Side-chain swaps in a minibinder against a Fusobacterium HU family protein

The target is an HU family DNA-binding protein from Fusobacterium.

Target sequence: MREKDFLRLYVDLYREKGEKIASAKVAKQKIDSIWETLIESLLKEKKVIFKGIGKFELRETNPRRVVLPFKKKGESSYMLEKKMIPPKKIIKFAAGDNLKKLLNEKECES

Starting binder sequence: MSEEAYELIQEIMNIYYEIMILLKKKFPKKNAKKMAFYYMIKAGFLPFLKRMGLDFEFEDPEVKQAFAEGKAEAEAEEAEENN

Predicted complex (target, then binder):
Amino acid sequence: MREKDFLRLYVDLYREKGEKIASAKVAKQKIDSIWETLIESLLKEKKVIFKGIGKFELRETNPRRVVLPFKKKGESSYMLEKKMIPPKKIIKFAAGDNLKKLLNEKECES
Amino acid sequence: MSEEAYELIQEIMNIYYEIMILLKKKFPKKNAKKMAFYYMIKAGFLPFLKRMGLDFEFEDPEVKQAFAEGKAEAEAEEAEENN
């Protein structure tokens, strides 16, 4: 299922419940607004905890000096070069126990 | 905690459960919970993060596995649909 098919499914689901979402475009705008709110909260607080779902944490990789091997022309041995890796922003998600249970339904299956 | 954060929690949970219910009705032999989780992340969350220049990782190996299994089920269904 592609993103556009997912959005259509979302629209159809809400129409079945009596809510009117005018189009897939409106559904996408609503979903994007939810994610934007989450990101804004993470940028401010670095950590957002959703009881029953888990925890989102915004981390930044620091600028890093790394030592990388390289080989000079005509040499059989490697040399070390220091390079600067630029910072990146990353969101880490740690699932809560309820979500882990839900995703890994094990009991009663056998 | 702000009211916006609380409303966000409720809406995210509502979307996930509604997708899971729909997938369970449409594909009763598939793992609806893992497929819903995959689509929620892949179709909703990840495209938005990419536009924002943000990377994403699961911390839990078992959650990574559930995501991968949901992906596999979704891709298998998509291949069947194209045939």

All structures and outcomes here are computed predictions rather than measurements, and real binding may differ.

1. Q: Does the binder lose or gain affinity with Asp55→Tyr, Glu62→His and Glu78→Tyr? Its strand residue Asp55 forms a salt bridge with target Lys88 and backbone hydrogen bonds with Lys89 and Ile91. In helix 3, Glu62 touches target Lys100, and Glu78 touches target Met1. A: Neither is predicted, so the starting design stays. Tyr55 loses the salt bridge but keeps the backbone bonds, His62 bonds to target Asn104, and Tyr78 meets target Met1 and Arg2. Backbone pairing probably matters more than charge at position 55.

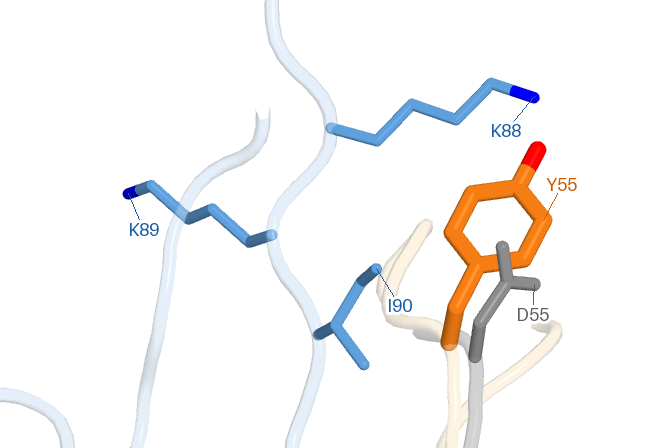
Asp55→Tyr, with the old side chain gray, the new one orange, and target Lys88, Lys89 and Ile90 blue. Throughout, dashed lines are the polar contacts of just the one model drawn; some don't hold up in repeat predictions, and the text doesn't count them.

2. Q: Is there any binding penalty from Phe48→Asn? This helix 2 ring lies against target Asp32, Trp35, Glu36 and Ile39. A: None is predicted, and no bonus either, so Phe48 stays. Asn48 only grazes those residues, but binder Phe45, Arg51 and Met52 pick up contacts with target Ile39 or Glu36, which may compensate.

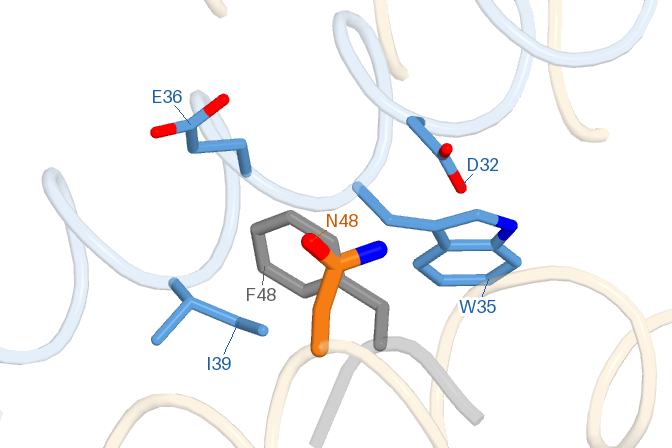
Phe48→Asn beside target Asp32, Trp35, Glu36 and Ile39.

3. Q: Would you expect Ile12→Glu and Glu18→Arg, both in helix 1, to help the binder engage? Ile12 rests on target Ile34 and Trp35, while Glu18 touches target Leu13 and pairs with Lys17. A: Yes, they are predicted to help greatly, and this becomes the best design so far. The binder shifts position, Glu12 hydrogen-bonds to target Tyr10 and Tyr14, and Arg18 pairs with target Glu16. Binder Met1 and Tyr6 also gain contacts. A carboxylate suits tyrosine hydroxyls, which may explain the gain, though neither swap is tested alone.

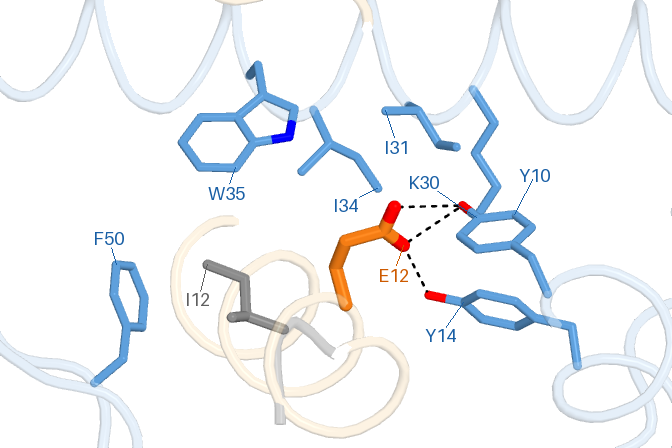
Ile12→Glu among target Tyr10, Tyr14, Ile34 and Trp35.

4. Q: Does Tyr16→Asn strengthen binding? In the best design so far, this helix 1 tyrosine nestles among target Phe6, Tyr10 and Trp35 and hydrogen-bonds to the last. A: No, predicted binding stays about the same, and the swap is dropped. Asn16 hardly reaches target Phe6, but binder Met40 gains contact with target Phe6 and Ile31, perhaps covering for the missing ring.

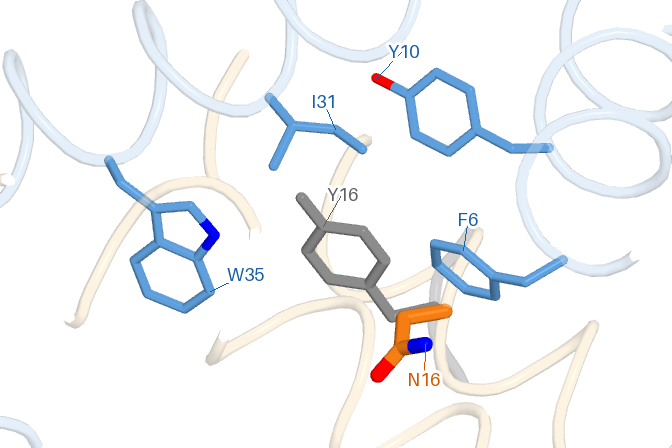
Tyr16→Asn near target Phe6, Tyr10, Ile31 and Trp35.

5. Q: Should I expect Met1→Phe to boost binding? The binder's first residue touches target Ser41 and makes a backbone hydrogen bond to Glu45. A: No, expect a decline, so Met1 stays. Phe1 still touches Ser41, but the hydrogen bond disappears, as does the contact between binder Leu54 and target Leu43. A rigid ring may fit this polar spot less well than a flexible chain.

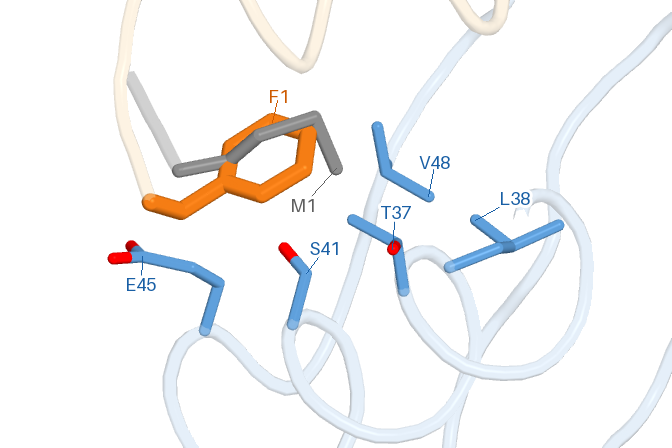
Met1→Phe near target Ser41, Glu45 and Val48.

6. Q: With Met40→Tyr, does the binder hold on any differently? Met40, in helix 2, lies against target Trp35. A: Yes, its modelled hold weakens, and Met40 is retained. Tyr40 additionally reaches target Phe6 and Ile31, while binder Tyr16 loses its packing and hydrogen bond with Trp35. Since step 4 tolerates losing Tyr16, crowding by the new ring seems likelier to be the cause than those losses alone.

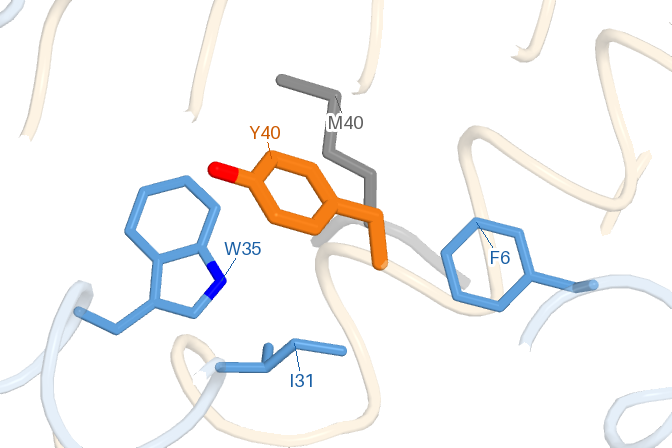
Met40→Tyr beside target Phe6, Ile31 and Trp35.

7. Q: Is affinity lost or gained with Arg18→Glu, Ala43→Leu and Asp55→Gly? Arg18 pairs with target Glu16, Ala43 in helix 2 touches target Ile31, and Asp55 pairs with target Lys88. A: A gain is predicted, and all three swaps carry forward. Glu18 regains its salt bridge to target Lys17, Leu43 spreads across target Glu3, Phe6, Leu7 and Ile31, and Gly55 keeps the backbone pairing. Leucine plausibly fills a mostly hydrophobic patch that alanine cannot, though its share is not isolated. Undoing Arg18 also hints that Glu12 matters more in step 3.

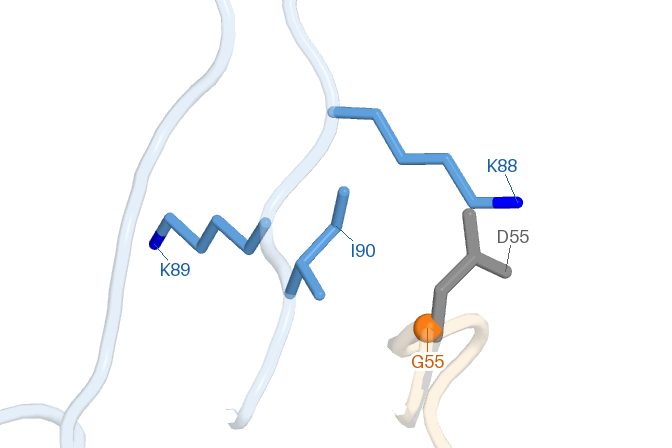
Asp55→Gly alongside target Lys88, Lys89 and Ile90.

8. Q: Do Ile15→Trp, Leu43→Trp and Asp60→Ile carry a binding penalty? Ile15 in helix 1 contacts target Tyr10, Leu13, Tyr14 and Lys17, and Leu43 covers the patch just described. Loop residue Asp60 pairs with target Lys100 and bonds to the Ala95 backbone. A: Yes, a large one is predicted, and none is kept. Trp15 loses target Tyr10 and Leu13, Trp43 loses target Leu7 and Ile31, and Ile60 gives up the polar bonds. The tryptophans may be too bulky to settle in, but the blame cannot be divided.

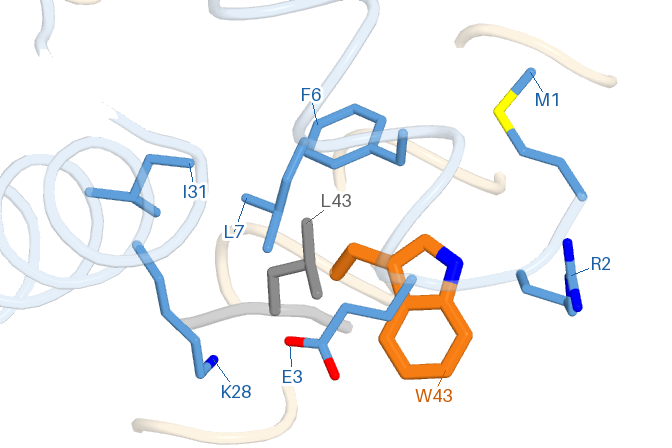
Leu43→Trp among target Arg2, Glu3, Phe6, Leu7 and Ile31.

9. Q: Would Tyr6→Asn, Ile9→Tyr and Glu12→Ile help helix 1 engage? Tyr6 touches target Val48 and Phe50 and bonds to the Ile49 backbone. Ile9 sits among target Ile34, Thr37, Leu38 and Phe50, and Glu12 bonds to target Tyr10 and Tyr14. A: No, they are expected to hinder engagement severely, and all are dropped. The binder shifts, Asn6 has no lasting contact, Tyr9 lies on target Phe50 and Ile53, and Ile12 cannot bond to the tyrosines. The helix probably loses several anchors at once.

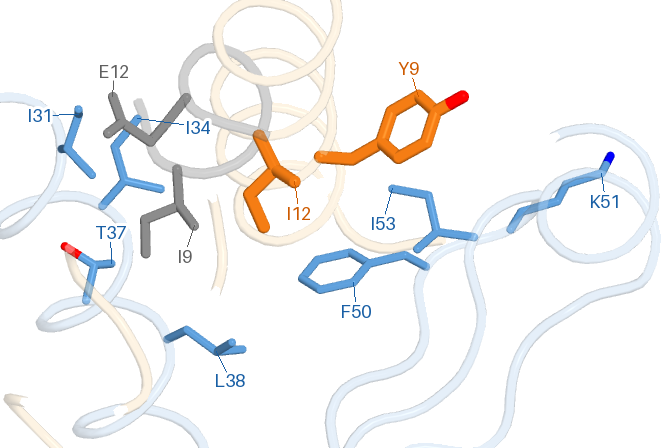
Glu12→Ile and Ile9→Tyr near target Ile34, Leu38, Phe50 and Ile53.

10. Q: Do Met1→Arg, Met40→Leu and Phe45→Met strengthen binding? Binder Met1 meets target Ser41 and Glu45, and Met40 meets target Trp35. Phe45, in helix 2, is surrounded by target Trp35, Ile39, Phe56 and Ile91. A: No, computed binding is far weaker, so the best design so far stands. Arg1 lands near the positive target Lys44, Leu40 leans on target Phe6, and Met45 keeps only Trp35. Charge repulsion and an underfilled hydrophobic pocket may both contribute.

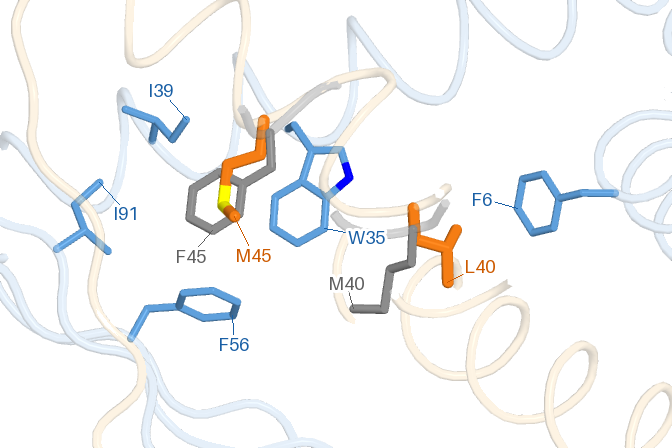
Phe45→Met and Met40→Leu with target Phe6, Trp35, Ile39, Phe56 and Ile91.

11. Q: Should I expect a boost from Leu49→Val? This helix 2 leucine touches target Ile91. A: No, expect little change, and Leu49 stays. The shorter valine merely brushes target Ile39 and Ile91, suggesting that leucine's extra reach adds little.

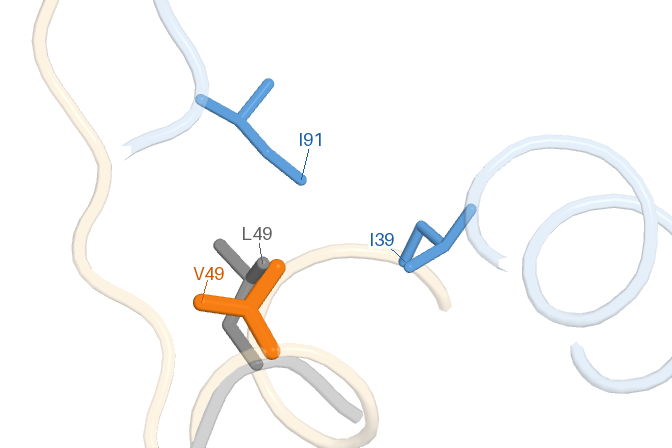
Leu49→Val beside target Ile39 and Ile91.

12. Q: Does the binder hold on differently with Leu23→Met, Lys24→Asn and Gly44→Tyr? In helix 1, Leu23 touches target Met1 and Leu9, while Lys24 touches target Leu102 and pairs with Glu105. Gly44 in helix 2 just skims target Ile31 and Trp35. A: Yes, its predicted hold loosens, and the swaps are dropped. Met23 adds target Phe6, and Tyr44 bonds to target Glu3 and meets Phe6 and Ile31, but the salt bridges from binder positions 24 and 18 vanish. Those losses, or crowding at position 44, may outweigh the added contacts.

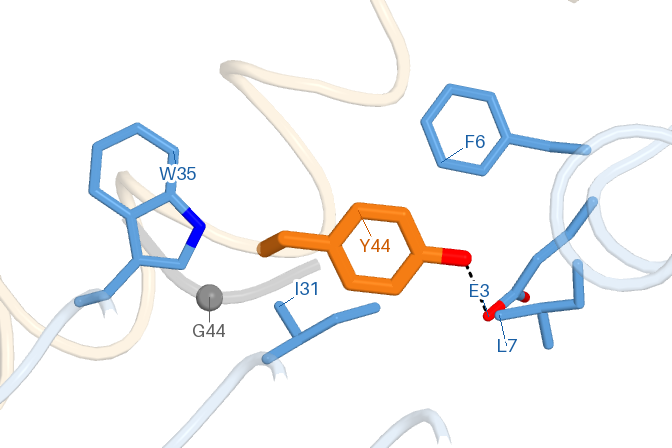
Gly44→Tyr among target Glu3, Phe6, Ile31 and Trp35.

13. Q: Does Asp60→Gln lose or gain affinity? This loop aspartate bonds to the backbone of target Ala95 and pairs with Lys100. A: Neither, by the prediction, so Asp60 stays. Gln60 preserves the bond to Ala95, and binder Glu62 takes over the salt bridge, which probably makes the charge at position 60 dispensable.

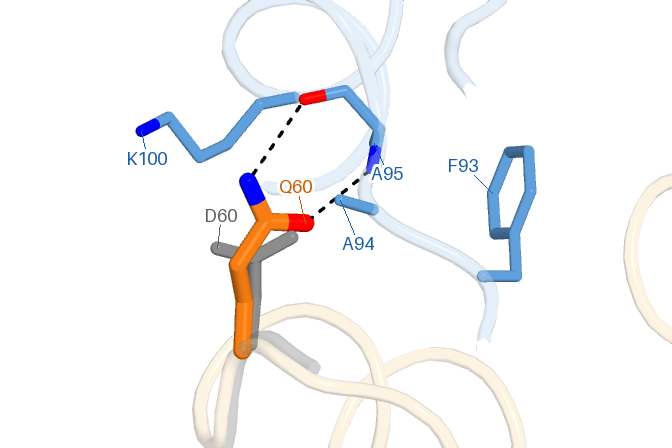
Asp60→Gln near target Phe93, Ala94, Ala95 and Lys100.

14. Q: Any penalty from Ala66→Trp? This helix 3 alanine touches target Leu103. A: None is computed, nor any bonus, and Ala66 remains. Trp66 also reaches target Lys100 and Asn104, while binder Tyr17 loses target Leu99 and binder Phe56 loses target Ile91. The gains and losses may cancel.

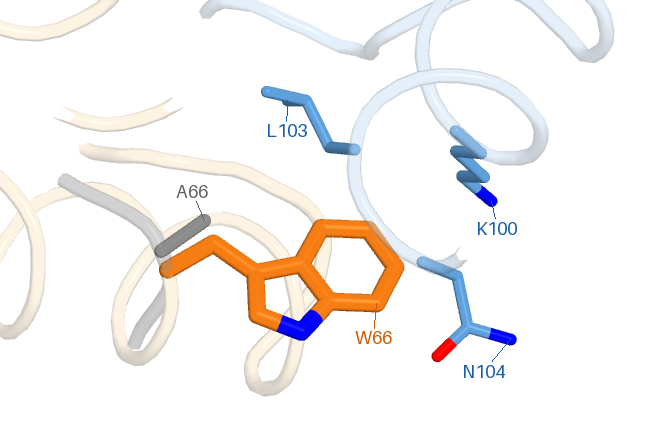
Ala66→Trp beside target Lys100, Leu103 and Asn104.

15. Q: Would you expect Phe48→Asn to help the best design so far engage? Here the ring touches target Glu36 and Ile39. A: Yes, it is predicted to help, and the swap is kept. Asn48 retains those contacts and hydrogen-bonds to the side chain and backbone of target Asp32. The same swap is neutral in step 2, so the changes adopted since may place the amide where it can bond.

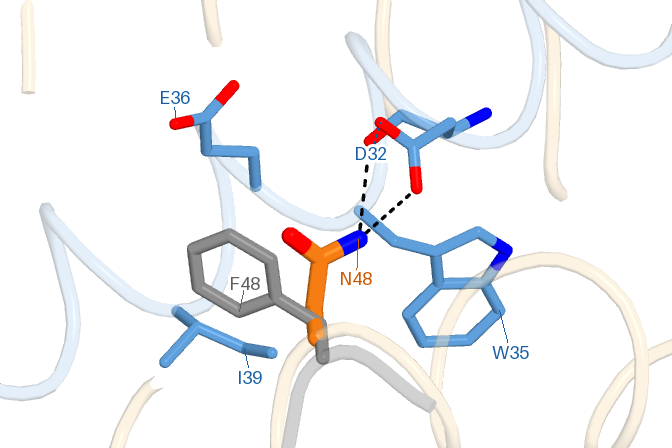
Phe48→Asn with target Asp32, Trp35, Glu36 and Ile39.

16. Q: Do Val63→Gly, Glu78→Asn and Glu81→Gln, all in helix 3, strengthen binding? Val63 touches target Ala95 and Lys100, Glu78 touches target Arg2 and bonds to the Glu3 backbone, and Glu81 pairs with target Arg2. A: No, predicted binding is about the same, and none is kept. Gly63 makes no lasting contact, Asn78 hardly reaches Arg2, and Gln81 trades the salt bridge for a hydrogen bond. These side chains appear to contribute little.

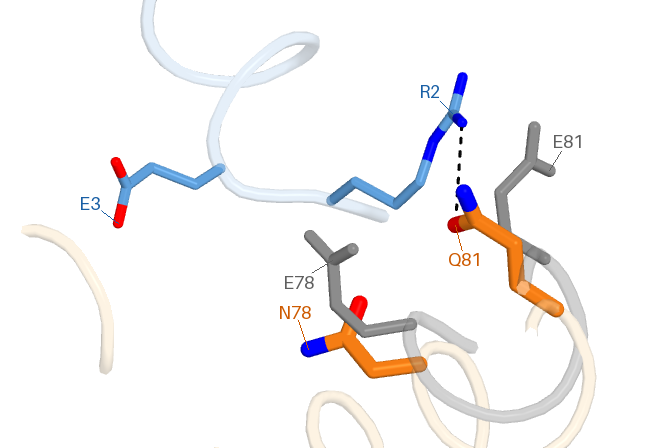
Glu81→Gln and Glu78→Asn near target Arg2 and Glu3.

The best design overall comes from step 15. It differs from the start by Ile12→Glu, Ala43→Leu, Phe48→Asn and Asp55→Gly, and is predicted to bind far better.

Final binder sequence: MSEEAYELIQEEMNIYYEIMILLKKKFPKKNAKKMAFYYMIKLGFLPNLKRMGLGFEFEDPEVKQAFAEGKAEAEAEEAEENN

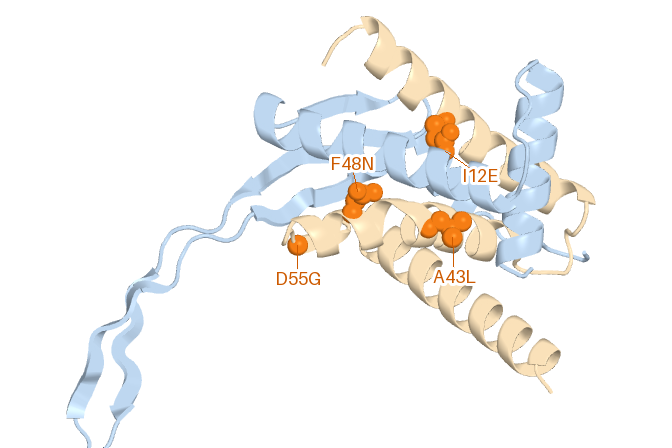
The whole final complex, with the target pale blue, the binder pale orange, and side chains that differ from the start as orange spheres.

For this target, the predictions favor snug hydrophobic packing with well-placed hydrogen bonds. On binder helix 1, they favor glutamate at 12 facing target Tyr10 and Tyr14, supported by Tyr6, Ile9, Ile15 and the preceding Met1. On helix 2, they favor methionine at 40 and phenylalanine at 45 around target Trp35, leucine at 43 near target Phe6, and asparagine at 48 where it can reach target Asp32. Of these preferences, only those at 1, 40 and 48 rest on single swaps, and the rest are inferred from groups.

The binder's strand pairs with target Lys89, Ile91 and Phe93 through its backbone and seems to need no side chain at 55. Binder positions 16 and 49 and the tested sites in helix 3 also look tolerant. The predictions disfavor aromatic rings at 1 and 40. Less certainly, they disfavor bulky rings at 9, 15, 43 and 44, arginine at 1, and removing the carboxylate at 12 or the rings at 6 and 45.